# Reading a nanobody interface with an Aspergillus ABM domain-containing protein

The target, an ABM domain-containing protein from Aspergillus, possibly one domain of a longer chain: MTLVLAVWEKDGHLMKSQPGFLHAQLHKGIDNSNLILNIATWESVEALRNAYQQEIFQKTLEEYPKGTIIYQHIVQKVAVLRFH

The starting binder, a 119-residue nanobody: EVQLVESGGGLVQPGGSLRLSCAASGRTGIIYAMGWFRQAPGQEREFVALIEWGGGTTDYSDSAKGRFTISRDNAKNTVYLQMNSLKPEDTGVYFCAAKLRIFSNKYYWGQGTQVTVSS

The two are predicted to dock like this:
Amino acid sequence: MTLVLAVWEKDGHLMKSQPGFLHAQLHKGIDNSNLILNIATWESVEALRNAYQQEIFQKTLEEYPKGTIIYQHIVQKVAVLRFH
Amino acid sequence: EVQLVESGGGLVQPGGSLRLSCAASGRTGIIYAMGWFRQAPGQEREFVALIEWGGGTTDYSDSAKGRFTISRDNAKNTVYLQMNSLKPEDTGVYFCAAKLRIFSNKYYWGQGTQVTVSS
């Protein structure tokens, strides 16, 4: 956990320097979950593409601990439904 | 480090079939997508097929559509290319490729496996 957070902070500093980056929020699972969820917001898919084509982002990804499993998805916000 | 080992190449007659396999080892948990490129003598490597590891979305070159099928076995960290209706122009070295980051231009490469389509 601590090593993953350190690598994520390094990745976050690189993201903050990129044109079109808006913000990111890291979430940690509870109840003995080992899940980490990062939700990053960019101005556009093109801004994200331009940033992630840089080799440094691939090299930073390799710094996570061995055995780390990473899923990468591009999503967009949808209309919020209220549930009671 | 990611290591990729291909197998399944060989000599086949036109109209025949081959199934290529590529086993990944090492840092496989960070793979975003795996796929296949090929290279004929005197030509540049060309894209054949790619499959995303998380969602299973596939992409094919125009020459592969309808004849080749990419699939995966995540438990074995292995990707397959089923090649049907083979033609002499499919002859070449087929390289397994992996990329770790969405949108990356950087691939990890296997050593390649020879596919020869000839009478």
């Amino acid at each position: 956990m601590t090593l993953v957070l350190a690598v994520w902070e390094k990745d976050g500093h690189l993201m903050k320097s990129q044109p079109g980056f808006l913000h990111a929020q890291l979430h940690k699972g509870i109840d003995n979950s080992n899940l980490i969820l990062n939700i990053a917001t960019w101005e556009s898919v093109e801004a994200l593409r331009n940033a992630y084509q840089q080799e440094i982002f691939q090299k930073t990804l390799e710094e996570y601990p061995k055995g780390t499993i990473i899923y990468q998805h591009i999503v967009q916000k949808v209309a919020v439904l209220r549930f009671h | 480090e990611v290591q990729l080992v291909e197998s399944g190449g060989g000599l086949v007659q036109p109209g025949g079939s081959l199934r290529l396999s590529c086993a990944a080892s090492g840092r496989t948990g960070i793979i975003y997508a795996m796929g296949w490129f090929r290279q004929a003598p005197g030509q540049e490597r060309e894209f054949v097929a790619l499959i995303e590891w998380g969602g299973g979305t596939t992409d094919y070159s125009d020459s592969a559509k309808g004849r080749f099928t990419i699939s995966r076995d995540n438990a074995k960290n292995t990707v397959y290319l089923q090649m049907n209706s083979l033609k002499p122009e499919d002859t070449g070295v087929y390289f397994c490729a992996a990329k770790l980051r969405i949108f990356s231009n950087k691939y990890y490469w296997g050593q390649g496996t020879q596919v020869t389509v000839s009478s």

The site combines a helical stretch of the target, from Val45 to Glu62, with the loop region that follows, out to Ile74. The nanobody reaches it with CDR1 (positions 27 to 32 here) and CDR3 (100 to 108). Numbering runs sequentially along each chain and follows no antibody scheme.

Every structure and outcome here comes from computation, and none from a laboratory measurement. Each round mutates the parent sequence, meaning the best design so far.

## Round 1: Gly29Ala and Tyr32Gly

Might this variant be expected to bind the target more poorly?

Prediction: Yes, poorer binding is expected. In the parent's CDR1, Gly29 makes a backbone-to-backbone hydrogen bond with target Ile70, and Tyr32 rests against target Gln72. The variant has no reliable pose, so either the added methyl or the missing ring could be responsible. The parent stays.

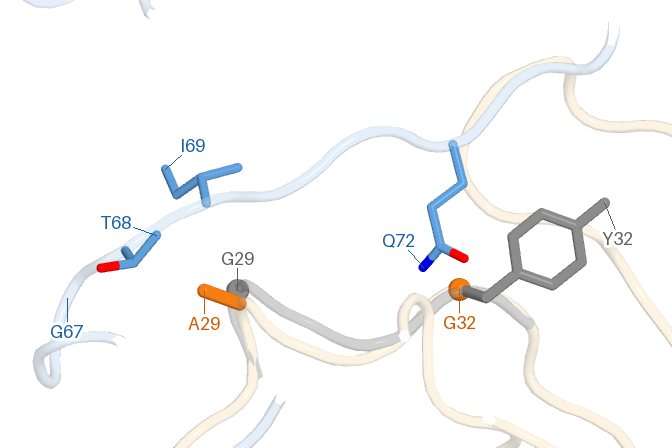
Gly29Ala and Tyr32Gly overlaid on the parent's pose near target Ile69 and Gln72, with old side chains gray, new ones orange and target residues blue. Here and below, any dashes link polar atoms that lie close in one sampled model; the text counts only contacts that most of the models share.

## Round 2: Leu100Val and Ser104Arg

Is the predicted effect of this pair on affinity positive, negative, or null?

Prediction: Negative. In CDR3, Leu100 touches target Glu62 and hydrogen-bonds through its backbone to Gln72, while Ser104 bonds to target Gln58. The variant cannot be placed with confidence. Valine may reach too little, or arginine may need too much room. Neither is kept.

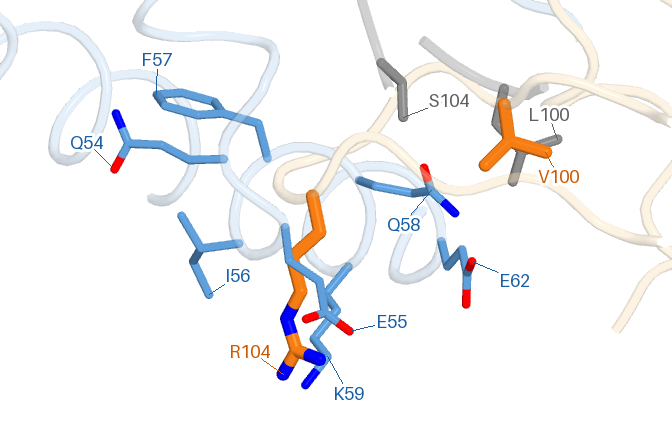
Leu100Val and Ser104Arg overlaid on the parent's pose near target Gln58 and Glu62.

## Round 3: Arg101Thr and Ser104Asp

Relative to the parent sequence, would these mutations be expected to raise or lower binding?

Prediction: Lower it, most likely. Arg101 forms a salt bridge with target Asp11, hydrogen-bonds to Tyr52 and the Phe57 backbone, and lies against Tyr52, Phe57 and Leu61. Threonine is probably too short to cover that patch, though Asp104 also adds a charge near Gln58. No dependable pose emerges, and the parent stands.

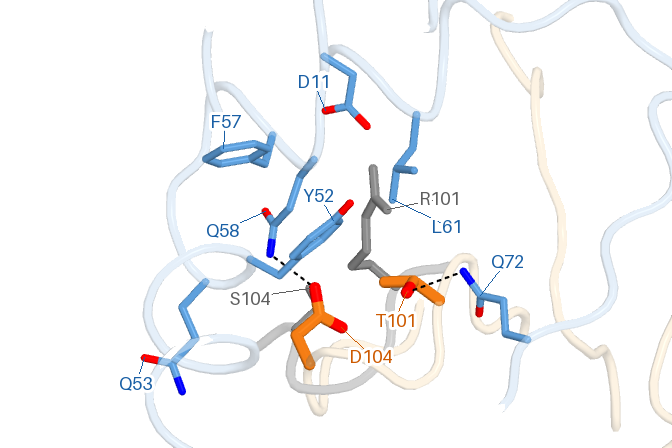
Arg101Thr and Ser104Asp with target Asp11, Tyr52, Phe57, Gln58 and Leu61.

## Round 4: Tyr108Arg

Might the Tyr108Arg variant be expected to bind more poorly?

Prediction: No; it should bind better. Tyr108 in CDR3 offers one hydrogen bond to target Glu62, whereas arginine forms salt bridges with both Glu55 and Glu62. A positive charge plausibly suits this acidic side of the helix.

Elsewhere, the Phe103 backbone gains a bond to target Gln53, Ser104 bonds to the target's Tyr52 backbone, and Lys106 leaves Glu55. Arg108 joins the parent sequence.

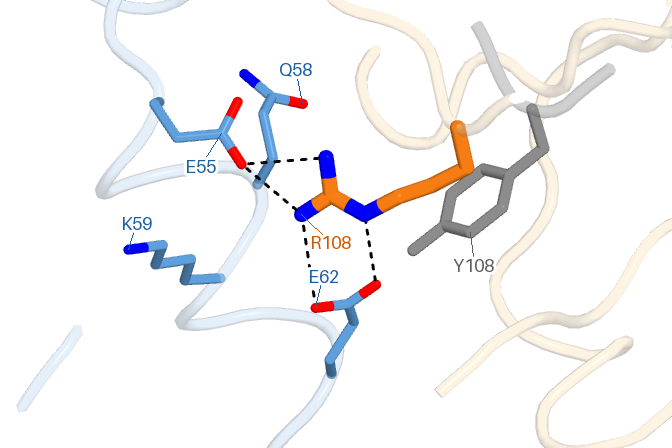
Tyr108Arg with target Glu55, Gln58, Lys59 and Glu62.

## Round 5: Ile30Leu and Lys106Phe

Is the expected effect of these two on affinity positive, negative, or null?

Prediction: Positive. In CDR1, Leu30 keeps isoleucine's contacts with target Glu62 and Ile70 but loses Leu61. In CDR3, Lys106 now lies against target Gln53 and Gln58, while its replacement has no stable partner.

These contacts do not explain the gain. Leu100 does acquire packing and a backbone bond with target Gln58, so the benefit may be indirect. Both mutations carry forward.

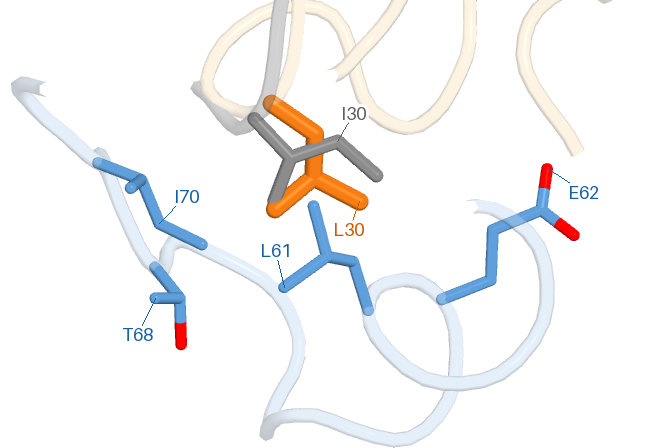
Ile30Leu with target Leu61, Glu62 and Ile70.

## Round 6: Leu100Tyr and Arg101Phe

Would this pair be expected to raise or lower binding relative to the parent?

Prediction: Raise it, most likely. Tyr100 retains leucine's backbone bonds to target Gln58 and Gln72, and adds contact with Leu61 and a hydrogen bond to Glu62. Phe101 gives up arginine's polar bonds, including the Asp11 salt bridge, but sits against target Tyr52, Phe57, Gln58, Leu61 and now Gln72.

Rings may suit this largely hydrophobic surface, although we cannot divide the credit between them. Leu30 also reaches target Leu61, while Ile102 loses its Tyr52 contact and its bond to Gln72. Both mutations enter the parent sequence.

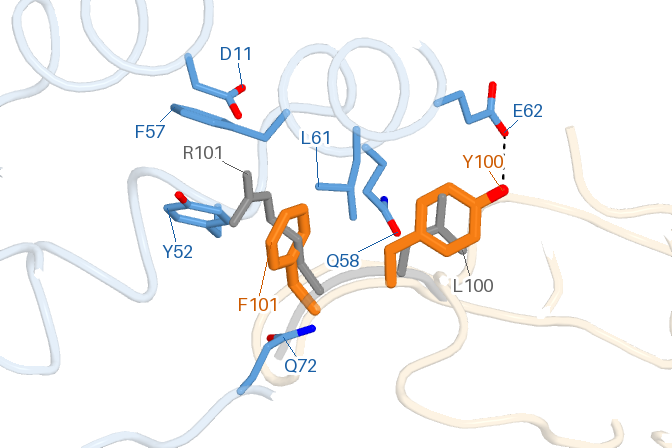
Leu100Tyr and Arg101Phe with target Asp11, Tyr52, Phe57, Leu61 and Glu62.

## Round 7: Asn105Tyr

Might we expect Asn105Tyr to weaken binding?

Prediction: Yes, and by a lot. Asn105 in CDR3 bonds to target Gln58 through its backbone, which tyrosine could in principle do too. Yet the variant finds no convincing pose, perhaps because asparagine supports a loop shape that the bulky ring disturbs. Asn105 stays.

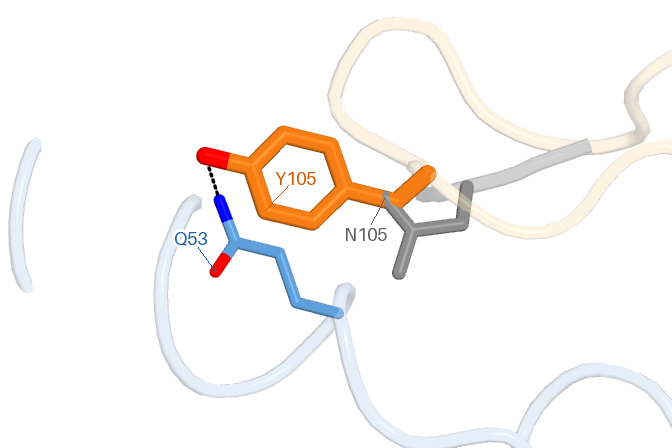
Asn105Tyr with target Gln53.

## Round 8: Leu30Ile and Phe101Arg

Is the predicted effect of restoring these starting residues positive, negative, or null?

Prediction: Negative. Ile30 touches the same target residues as Leu30: Leu61, Glu62 and Ile70. Arg101 recovers its hydrogen bonds and the salt bridge to target Asp11, but lacks phenylalanine's packing with Gln58 and Gln72. This hints that the ring is worth more than the salt bridge, though position 30 changes too. The parent is retained.

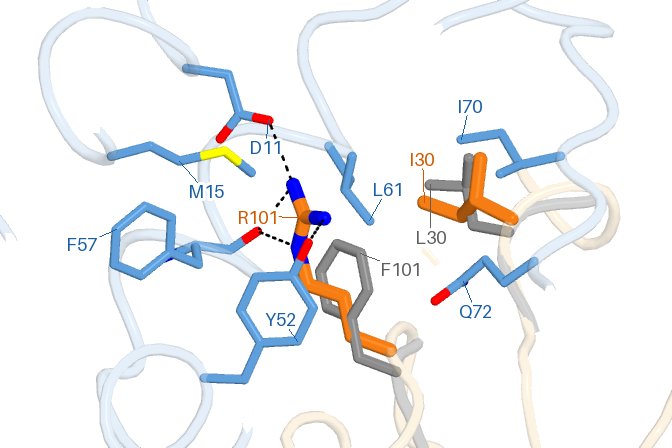
Leu30Ile and Phe101Arg with target Asp11, Tyr52, Phe57, Leu61 and Ile70.

## Round 9: Arg27Ile and Phe101Trp

Compared with the parent sequence, would these mutations be expected to raise or lower binding?

Prediction: Lower it sharply, most likely. Arg27 in CDR1 hydrogen-bonds to the target backbone at Glu62, Tyr64 and Pro65, which isoleucine's side chain cannot do. Tryptophan may also be too large for the space Phe101 fills. With no trustworthy pose, we cannot separate these possibilities. Both are dropped.

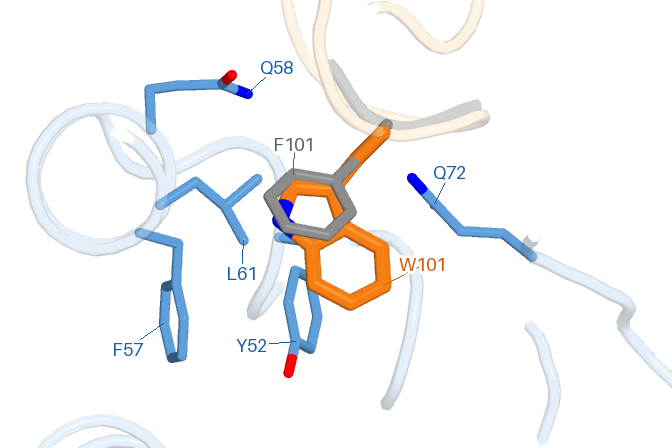
Phe101Trp with target Tyr52, Phe57, Gln58, Leu61 and Gln72.

## Round 10: Arg27Lys and Ile102Thr

Might this variant be expected to bind more poorly?

Prediction: Yes, much poorer binding is expected. Lysine keeps the charge of Arg27 but lacks the broad guanidinium group suited to bridging several backbone carbonyls. Threonine puts a hydroxyl where Ile102 in CDR3 meets the nonpolar target Ile74. Either could matter, and the pose is uncertain. The parent stays.

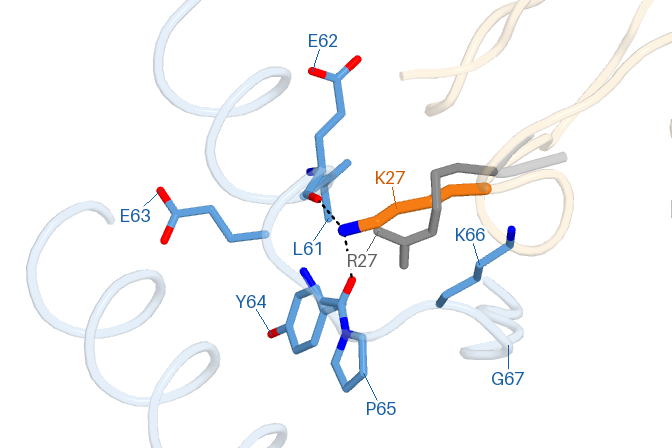
Arg27Lys with target Glu62, Tyr64 and Pro65.

## Round 11: Gly29Asn

Is the modelled effect of Gly29Asn on affinity positive, negative, or null?

Prediction: Negative. Asparagine bonds to the backbone of target Thr68, but glycine's backbone bond with Ile70 disappears. A side chain here probably hinders the close approach of the two main chains, which would also fit Round 1. Gly29 is kept.

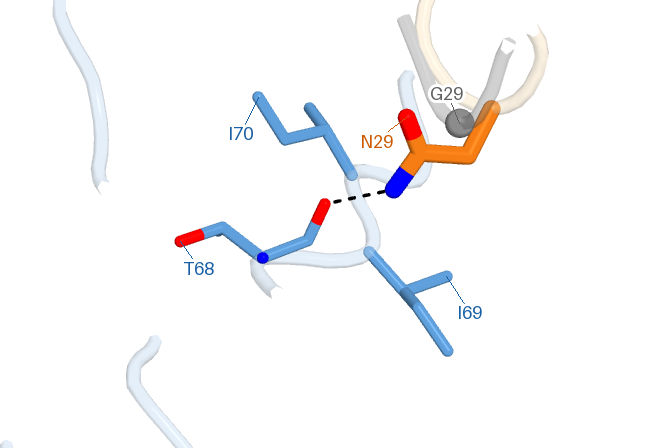
Gly29Asn with target Thr68, Ile69 and Ile70.

## Round 12: Phe101Ile and Arg108Lys

Would these substitutions be expected to raise or lower binding against the parent?

Prediction: Lower it greatly, most likely. Isoleucine is hydrophobic but lacks the flat face Phe101 presents to target Tyr52 and Phe57. Lysine is positive but may not reproduce Arg108's salt bridge, now with target Glu62 alone. The model offers no firm pose to tell us which matters, and neither is adopted.

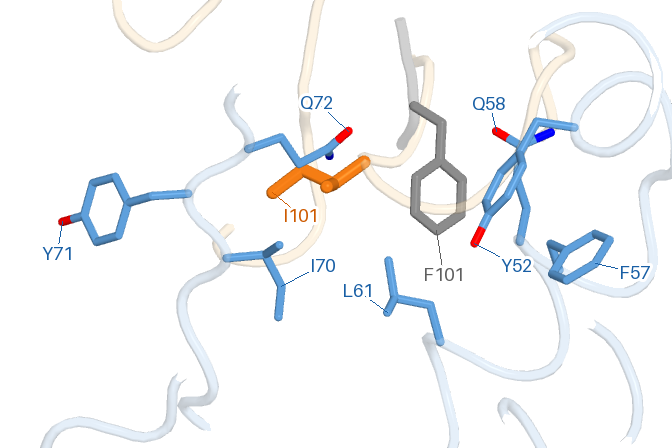
Phe101Ile overlaid on the parent's pose near target Tyr52, Phe57 and Leu61.

## Round 13: Arg27Ala and Tyr107Asn

Might we expect this pair to weaken binding?

Prediction: Yes, severely. Ala27 holds no lasting target contact, so arginine's bonds to the target backbone are gone. In CDR3, Tyr107 lies along target Glu55, Gln58 and Lys59; asparagine bonds to Glu55 and touches Gln58 but misses Lys59. Phe103 also loses its bond to target Gln53. One new hydrogen bond apparently cannot repay these losses, and the parent stands.

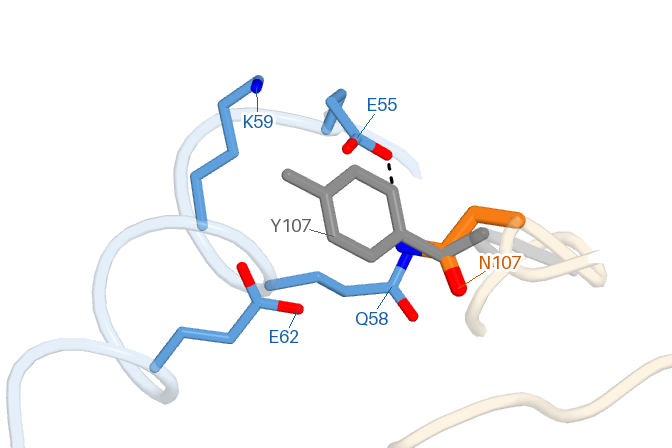
Tyr107Asn with target Glu55, Gln58 and Lys59.

## Round 14: Arg27Tyr and Tyr100His

Is the expected effect on affinity here positive, negative, or null?

Prediction: Strongly negative. A single tyrosine hydroxyl is unlikely to replace Arg27's network with the target backbone. Histidine, shorter than Tyr100, may struggle both to cover target Leu61 and to bond with Glu62. No pose is secure enough to check either idea. The parent is unchanged.

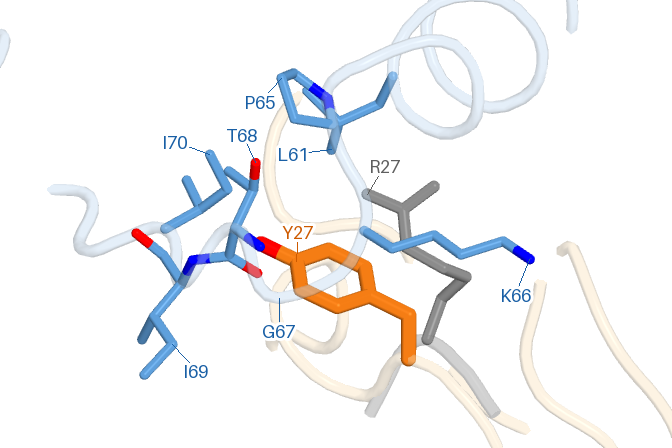
Arg27Tyr overlaid on the parent's pose near target Pro65, Lys66 and Gly67.

## Round 15: Ser104Phe

Relative to the parent sequence, would Ser104Phe be expected to raise or lower binding?

Prediction: Lower it substantially, most likely. Ser104 bonds to the backbone of target Tyr52 and nestles against Gln58. Phenylalanine removes the hydroxyl, adds bulk and leaves the pose unresolved. Together with the arginine and aspartate variants, this suggests a spot for a small, neutral, polar residue. Ser104 stays.

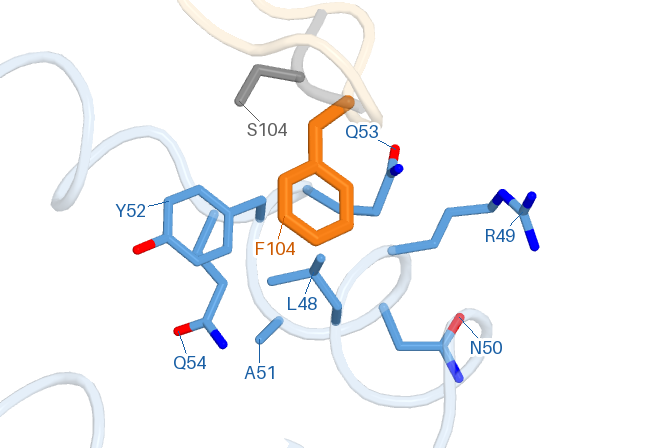
Ser104Phe overlaid on the parent's pose near target Tyr52 and Gln53.

## Round 16: Tyr100Ser

Might the Tyr100Ser variant be expected to bind more poorly?

Prediction: Yes, far more poorly. Serine keeps a hydroxyl but loses the ring that lies across target Gln58, Leu61 and Glu62, and no reliable pose remains. Reach and packing surface seem to matter here, consistent with the valine and histidine variants. Tyr100 is retained.

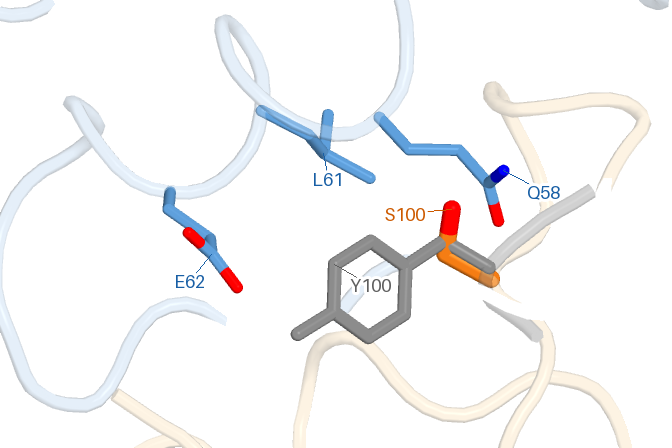
Tyr100Ser overlaid on the parent's pose near target Gln58, Leu61 and Glu62.

## Round 17: Phe101Pro

Is the predicted effect of Phe101Pro positive, negative, or null?

Prediction: Negative, by a wide margin. Proline still touches target Tyr52, Gln58 and Leu61 but loses Phe57 and Gln72. Ile102 gains contacts with target Tyr52 and Gln72, while Tyr100 loses its bond to Gln72 and Ser104 lets go of Tyr52 and Gln58. Proline probably both underfills the site and reshapes the loop. Phe101 stays.

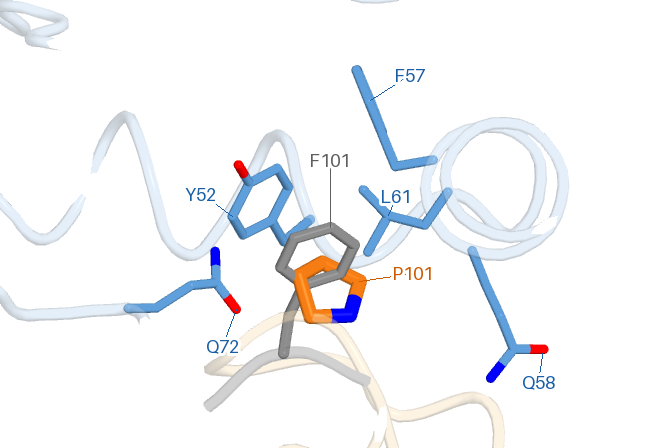
Phe101Pro with target Tyr52, Phe57, Gln58, Leu61 and Gln72.

## Round 18: Gly29Lys and Phe103Ser

Would this pair be expected to raise or lower the parent's binding?

Prediction: Lower it markedly, most likely. Lysine adds a long side chain where Gly29 meets the target's Ile70 backbone. Serine removes the CDR3 ring that covers target Val45, Leu48, Arg49 and Ile74. Either could explain why the variant has no credible pose. Neither is kept.

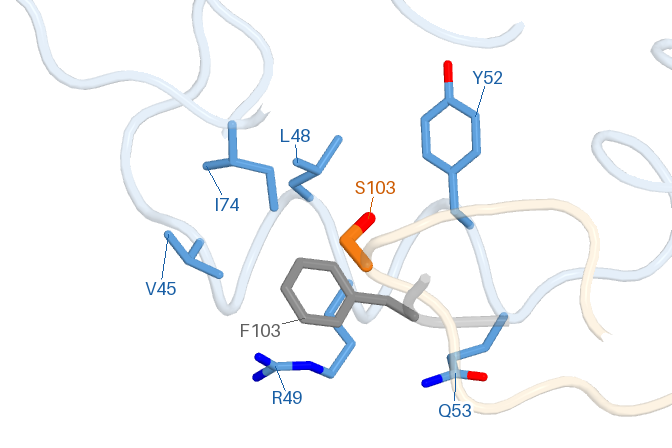
Phe103Ser with target Val45, Leu48, Arg49 and Ile74.

## What this target wants from a binder

The best design is the one from Round 6, carrying Ile30Leu, Leu100Tyr, Arg101Phe, Lys106Phe and Tyr108Arg. It is predicted to bind far better than the start, with a confidently modelled interface.

Its sequence: EVQLVESGGGLVQPGGSLRLSCAASGRTGLIYAMGWFRQAPGQEREFVALIEWGGGTTDYSDSAKGRFTISRDNAKNTVYLQMNSLKPEDTGVYFCAAKYFIFSNFYRWGQGTQVTVSS

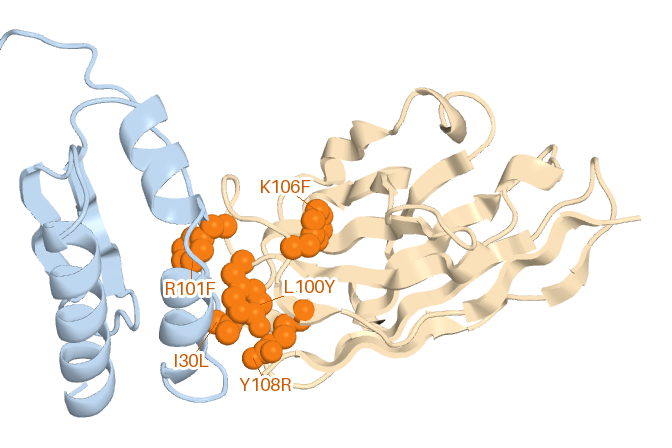
The final complex, with the target pale blue, the binder pale orange and side chains that differ from the start as orange spheres.

The predictions favor a hydrophobic CDR3 core: Tyr100 across target Leu61 and Glu62, Phe101 against Tyr52 and Phe57, Ile102 on Ile74, and Phe103 over Val45 and Leu48. Beside it, they favor small polar residues at 104 and 105, Tyr107 along the helix, and arginine at 108 facing target Glu62. Phe106 has no demonstrated role of its own.

In CDR1, they favor arginine at 27 for bonding to the target backbone, glycine at 29 beside target Ile70, and an aliphatic side chain at 30.

Single mutations argue against asparagine at 29, serine at 100, proline at 101 and aromatic bulk at 104 or 105. The evidence for keeping Arg27, Ile102, Phe103 and Tyr107 is less direct, since each changes only alongside another residue. Overall, the predictions favor side chains that fit closely and preserve the backbone hydrogen bonds, and they caution against trading that fit for an extra polar contact.